A leucine on a surface loop, flanked by acidic residues, marks the binding site on the target, a YbhB/YbcL family Raf kinase inhibitor-like protein from Actinomycetes. A 64-residue minibinder lays its second helix across this site. All structures and binding effects described here come from computation, and none has been measured at the bench.

Target sequence: MTRKAIAVVVLLLGLAGCSSDPKPDSGHPPTAADTGQFAVVPGDGFHSDGSFDARMTCDSSGDYSPPLVFRHVPAGTAELVLSMVDDDKISPQSDPLIHWVQWKIPATAAGLQEHTKLAEAREALSDLGEATYNGPCPPAGQTHHYRFTLLALSKPIDLPNGAAARKVLDAAEPLVISTSGFVATYKRS

Starting binder: MNASELEQALRDIEAVIAAIDEAKLGSPAGGRLRMDARILYFELKQALNEQRRENRRRGLPPGA

Here is the predicted structure of the unmutated complex.
Amino acid sequence: MTRKAIAVVVLLLGLAGCSSDPKPDSGHPPTAADTGQFAVVPGDGFHSDGSFDARMTCDSSGDYSPPLVFRHVPAGTAELVLSMVDDDKISPQSDPLIHWVQWKIPATAAGLQEHTKLAEAREALSDLGEATYNGPCPPAGQTHHYRFTLLALSKPIDLPNGAAARKVLDAAEPLVISTSGFVATYKRS
Amino acid sequence: MNASELEQALRDIEAVIAAIDEAKLGSPAGGRLRMDARILYFELKQALNEQRRENRRRGLPPGA
Repeated sequence: MTRKAIAVVVLLLGLAGCSSDPKPDSGHPPTAADTGQFAVVPGDGFHSDGSFDARMTCDSSGDYSPPLVFRHVPAGTAELVLSMVDDDKISPQSDPLIHWVQWKIPATAAGLQEHTKLAEAREALSDLGEATYNGPCPPAGQTHHYRFTLLALSKPIDLPNGAAARKVLDAAEPLVISTSGFVATYKRS
Repeated sequence: MNASELEQALRDIEAVIAAIDEAKLGSPAGGRLRMDARILYFELKQALNEQRRENRRRGLPPGA
């Protein structure tokens, strides 16, 4: 196998991770390979096809925030910023809907547990009007794509808990030293 | 809808959201209703922002 063939396969596998393939079982996706690079990866709350388990969505009364794993946070990181955004616009003119933003996540954090808030972290006021996780709720019969993004910042953001999600992301932008993300899908019944 | 009508629709959906929140619906159907209402609020706000941008481009009053 040549280096070119390996690179093409890795790129295609990364793109294929956005598709809605059949799930294996128990809502437990395959663990993503550890490349030694800064990463945010799904924990046990997603199916192997990359879809949300329903308990993380509006199809559940729980609407639990998903577990996530953080890997290889860069040296010099002052804090992490996590976001979840629905990339499937309601109309061509609308902005993507921001579901979830946290900042002041410690650079030493190994991830987030299901339905858990780190004491140090702050939650932004999302586009849904709440300073908490609000899971996928696409129009019935549509599959939407939810982009998780983890930002490593060189300096902390000085915004109060409950600050508007767009203000937090705007404040983070000039401070970003590294970015990682993944896309998960959901189709509401 | 003009911007004044969109502003009224936003006040109306805020009242609906408040009523849904007060009802404390604990079922999956209740969770979907709560989220559908909040997503509709976001859509109306995007429409109002676009209408206000168009009004400014055309030199119209904000409520047009």

The leucine is target Leu128, which binder Met35 and Arg38 both touch. Each design modifies the parent sequence, meaning the best binder so far.

The first design combines R32A and E43K, and predicted binding is much weaker. In the parent, binder Arg32 forms a salt bridge with target Asp59 and lies against Cys58 and Arg188, while binder Glu43 touches target Ile90. The variant has no reliable bound model. Losing the salt bridge is a plausible cause, but the two replacements cannot be judged separately.

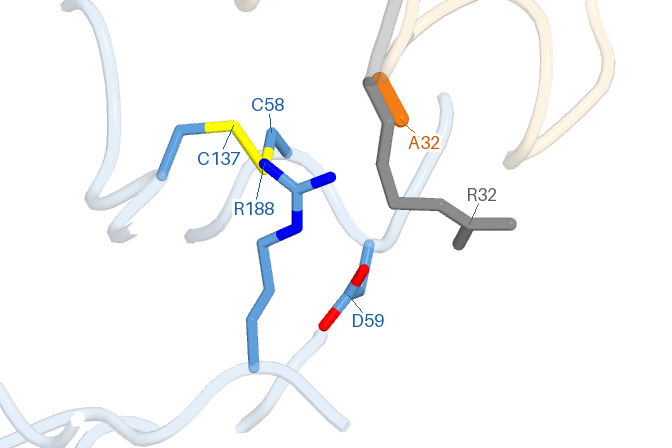
R32A near target Cys58, Asp59 and Arg188, with the old side chain in gray, the new one in orange and target residues in blue. Only one of the repeated predictions is pictured each time, with dashes for its possible hydrogen bonds; the description keeps to bonds found in a majority of the models.

G31Y also gives much weaker predicted binding. Binder Gly31 only grazes target Cys58, and with tyrosine there the binder cannot be placed with confidence. The ring may be too bulky to fit against the target's loops.

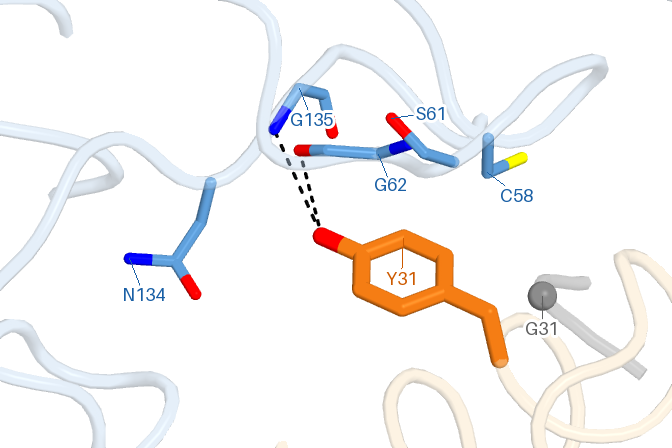
G31Y among target Cys58, Ser61 and Asn134.

With R38I, predicted binding weakens sharply. Binder Arg38 rests on target Leu128 and Glu130, donating a hydrogen bond to the leucine's backbone and pairing with the glutamate's charge. Isoleucine can supply neither polar interaction, which may be why no dependable complex emerges.

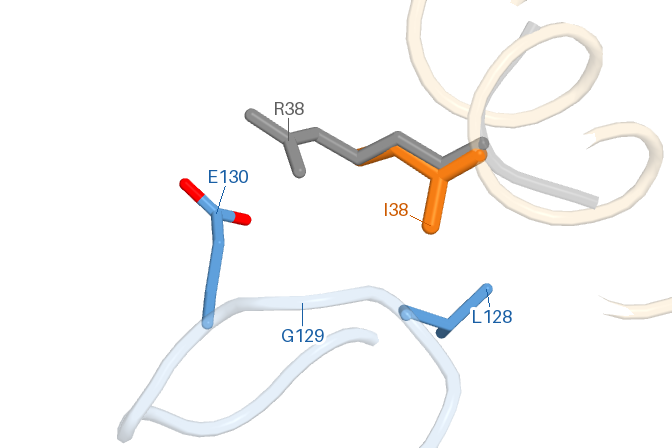
R38I overlaid on the parent's pose, beside target Leu128, Gly129 and Glu130.

R34H leaves predicted binding far weaker. Binder Arg34 bridges two target carboxylates, Asp63 and Glu130, and the variant's placement is uncertain. Histidine, shorter and mostly uncharged, is probably a poor match for this acidic pair.

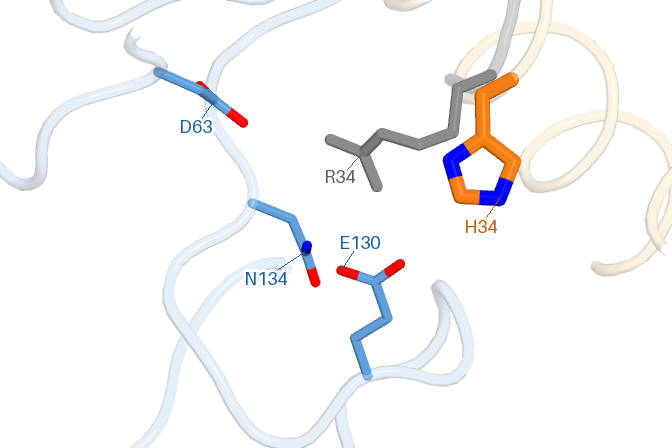
R34H with target Asp63, Glu130 and Asn134.

G31N makes predicted binding stronger. Where glycine made only a glancing contact with target Cys58, binder Asn31 hydrogen-bonds to the backbone of target Ser60. A modest polar side chain seems to suit a space where tyrosine does not. Elsewhere, binder Pro28 meets target Ser60, binder Phe42 reaches target Lys89, and binder Glu43 trades target Ile90 for a salt bridge with that lysine. This design becomes the parent sequence.

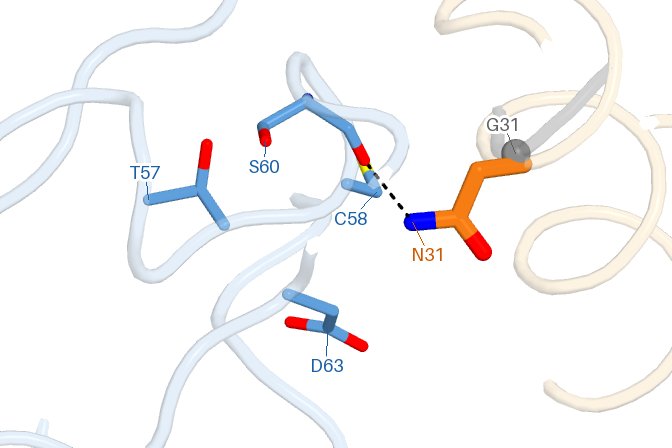
G31N beside target Thr57, Cys58, Ser60 and Asp63.

Together, L10I and Q46E leave predicted binding about the same. Binder position 10, on the first helix, has no lasting target contact with either side chain. Position 46 exchanges a faint touch on target Ser94 for contact with Ser91, and binder Glu50 picks up target Pro92. These shifts bring no clear benefit, and neither replacement is kept.

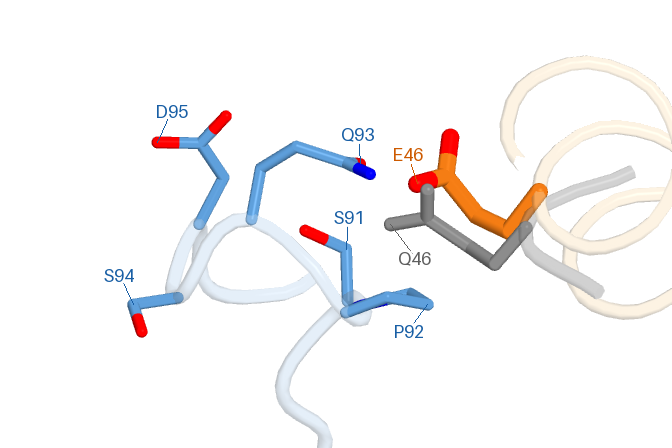
Q46E along the target loop from Ser91 to Asp95.

The R38Q design has much weaker predicted binding. It yields no trustworthy bound structure to compare with the arginine's hold on target Leu128 and Glu130. Glutamine can donate hydrogen bonds but is shorter and neutral, suggesting that polarity alone is not enough here.

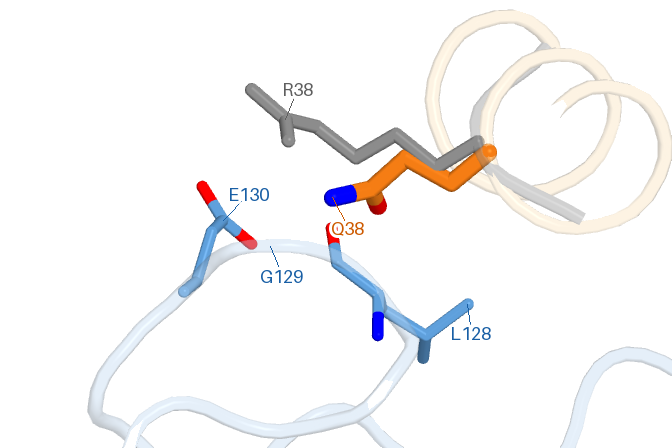
R38Q superimposed on the parent's pose, with target Leu128, Gly129 and Glu130.

R38Y likewise weakens predicted binding greatly. The binder again has no well-defined position on the target. Tyrosine offers a broad surface for target Leu128 but no positive charge for Glu130. Since aliphatic, amide and aromatic side chains all fare badly, arginine's combination of reach and charge appears to matter.

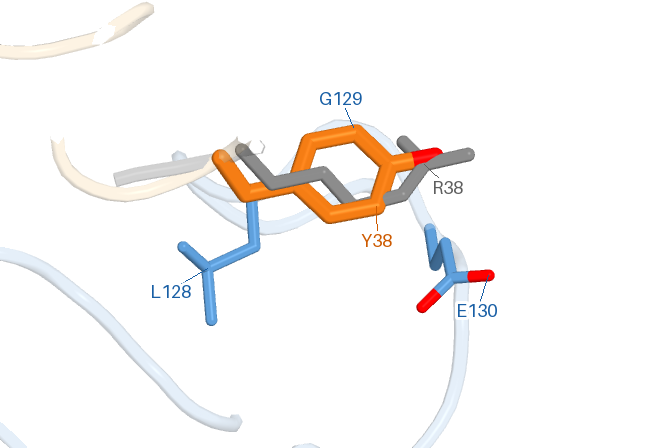
R38Y placed on the parent's pose, next to target Leu128, Gly129 and Glu130.

When R38Y is paired with E43Q, predicted binding is far weaker than the parent's. The design removes the charges behind two salt bridges, binder Arg38 to target Glu130 and binder Glu43 to target Lys89, and gives no reliable complex. R38Y is very damaging alone, so this says little about E43Q except that it provides no rescue.

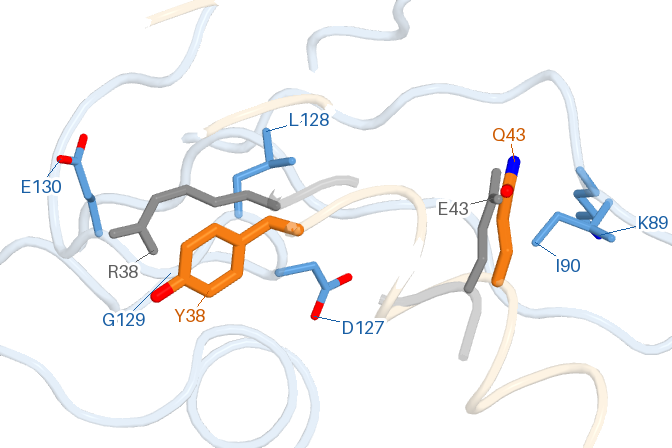
R38Y and E43Q with target Lys89, Ile90, Leu128 and Glu130.

Combining P28H with F42H makes predicted binding much weaker. Binder His28 keeps the proline's contact with target Ser60 and adds Asp59. Binder His42 stays on target Leu97 and Asp127 but loses Lys89, while binder Ile39 gains target Leu128. These small changes do not account for so large a drop. Histidine may cover Leu97 less well than the more hydrophobic phenylalanine, or proline may help shape the start of the helix, but neither replacement is tested alone.

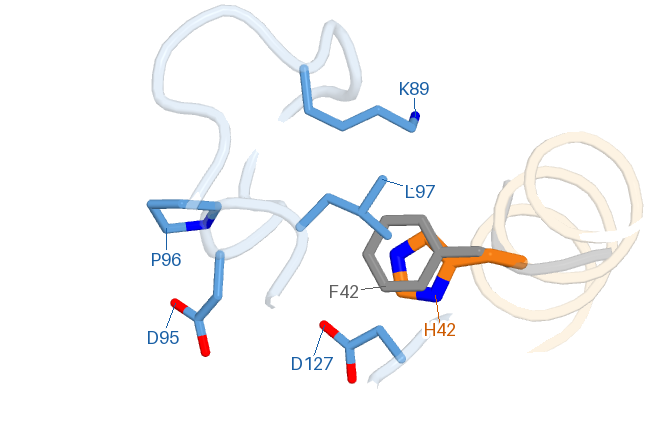
F42H near target Lys89, Leu97 and Asp127.

E50H makes no appreciable difference to predicted binding. Glutamate and histidine both merely brush target Gln93, consistent with a position on the fringe of the interface. The parent sequence keeps Glu50.

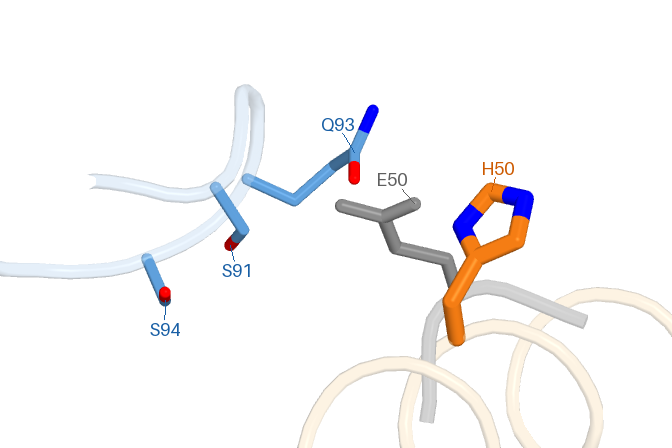
E50H beside target Ser91, Gln93 and Ser94.

For R32L, predicted binding is weaker. Binder Leu32 still touches target Arg188 but gives up the arginine's contact with Cys58 and its salt bridge to Asp59. The replacement also removes a positive charge from beside Arg188, yet any relief from repulsion apparently falls short of what is lost.

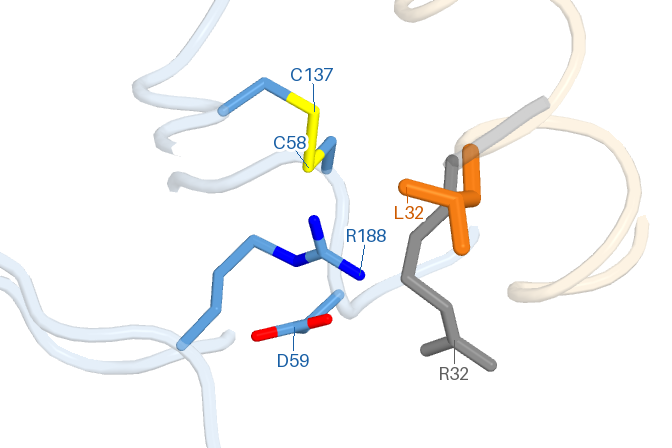
R32L with target Cys58, Asp59 and Arg188.

With S27T, predicted binding is essentially unchanged. This binder loop residue skims target Ser61 either way, so the added methyl group seems to have little to engage. Ser27 stays.

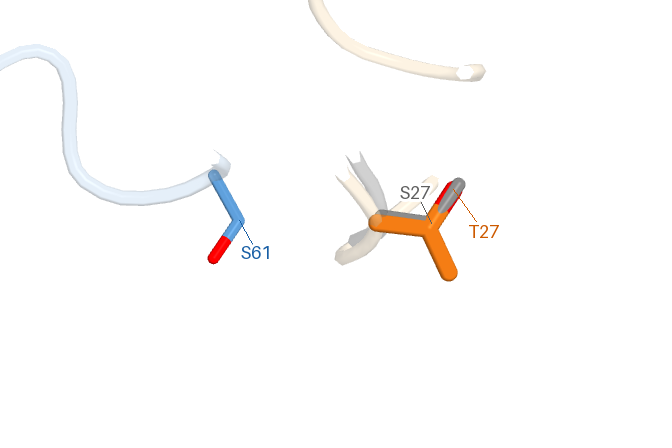
S27T next to target Ser61.

R34H, now in the parent carrying Asn31, again gives much weaker predicted binding. This time the complex can be modelled: binder His34 hardly reaches target Glu130, and the salt bridges to it and to Asp63 are gone. Binder Phe42 and Glu43 also leave target Lys89, while binder Ile39 gains target Leu128 and binder Glu43 returns to target Ile90. The repeated result supports a need for a long, positive side chain at position 34.

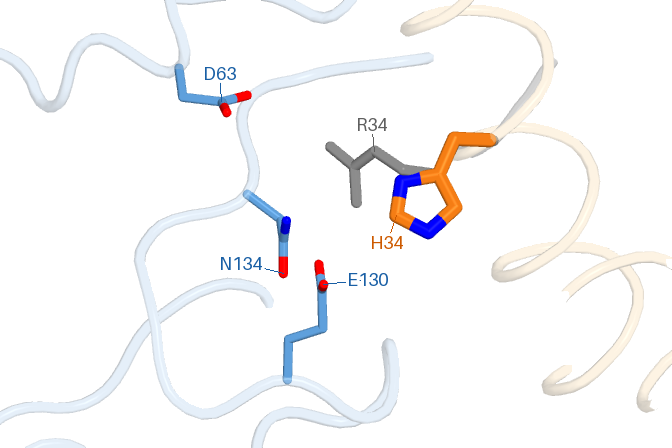
R34H in the Asn31 binder, near target Asp63, Glu130 and Asn134.

N49K strengthens predicted binding. Binder Asn49 has no persistent target contact, whereas the longer, charged lysine forms a salt bridge with target Asp95, the likely source of the gain. Binder Gln46 also hydrogen-bonds to that aspartate's backbone. Binder Ile39 and Glu43 gain target Leu128 and Ile90 respectively, and the contacts of binder Phe42 and Glu43 with target Lys89 disappear. N49K joins G31N in the parent sequence.

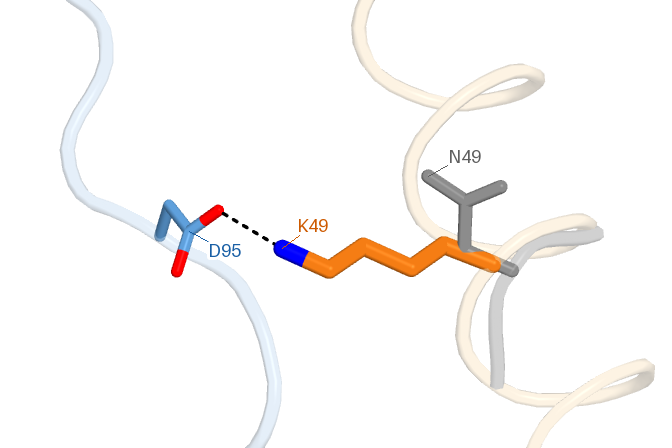
N49K beside target Asp95.

With Y41R and E43A together, predicted binding is stronger again. Binder Tyr41 makes no steady contact, but Arg41 donates a hydrogen bond to the backbone of target Leu128. Binder Ala43 retains the glutamate's contact with target Ile90, and binder Ile39 settles against target Leu97. Arginine may suit the acidic surroundings of Leu128, and alanine may be a better neighbor for a nonpolar isoleucine, but their contributions cannot be separated. Both are carried forward.

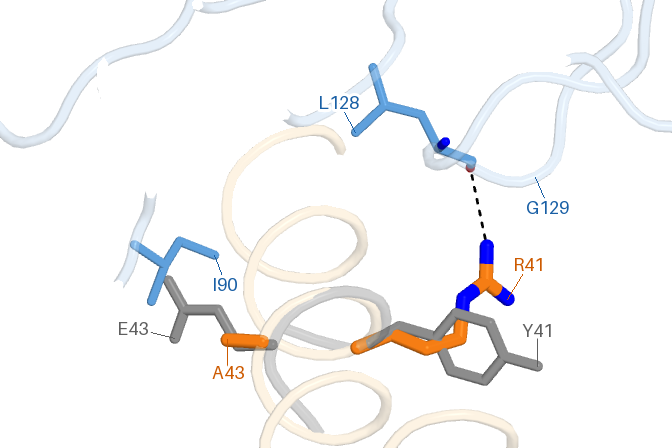
Y41R and E43A with target Ile90, Leu128 and Gly129.

The best design overall carries G31N, Y41R, E43A and N49K. Its predicted binding is much stronger than that of the starting binder, and its interface is modelled with confidence.

Final binder: MNASELEQALRDIEAVIAAIDEAKLGSPAGNRLRMDARILRFALKQALKEQRRENRRRGLPPGA

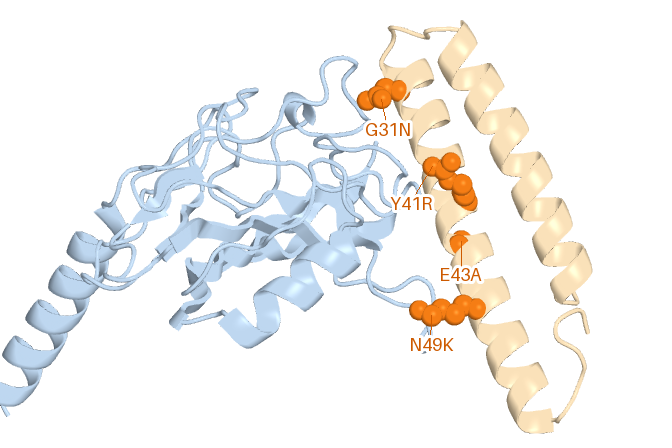
The whole final complex, with the target in pale blue, the binder in pale orange and the side chains that differ from the start as orange spheres.

Against this target, the predictions favor a helix that presents long, positive side chains to the acidic loops. Binder Arg38, on target Leu128 and Glu130, and binder Arg34, between target Asp63 and Glu130, tolerate none of the replacements tried. Binder Arg32 and Lys49 extend the pattern to target Asp59 and Asp95, while binder Asp36 supplies the opposite charge for target Arg188.

Among these charges, binder Met35, Ile39 and Phe42 cover a nonpolar patch formed by target Cys58, Leu97, Leu128 and Cys137. Their role is inferred from the modelled contacts, since none is varied alone. The predictions also favor hydrogen bonds to the target's loop backbone, with a compact asparagine at binder position 31 and, as a pair, arginine at 41 with alanine at 43. The changes tried at binder positions 10, 27, 46 and 50 make little difference. The choices to avoid are a bulky ring at 31, shorter or neutral side chains at 32, 34 and 38, and histidines at 28 and 42 together.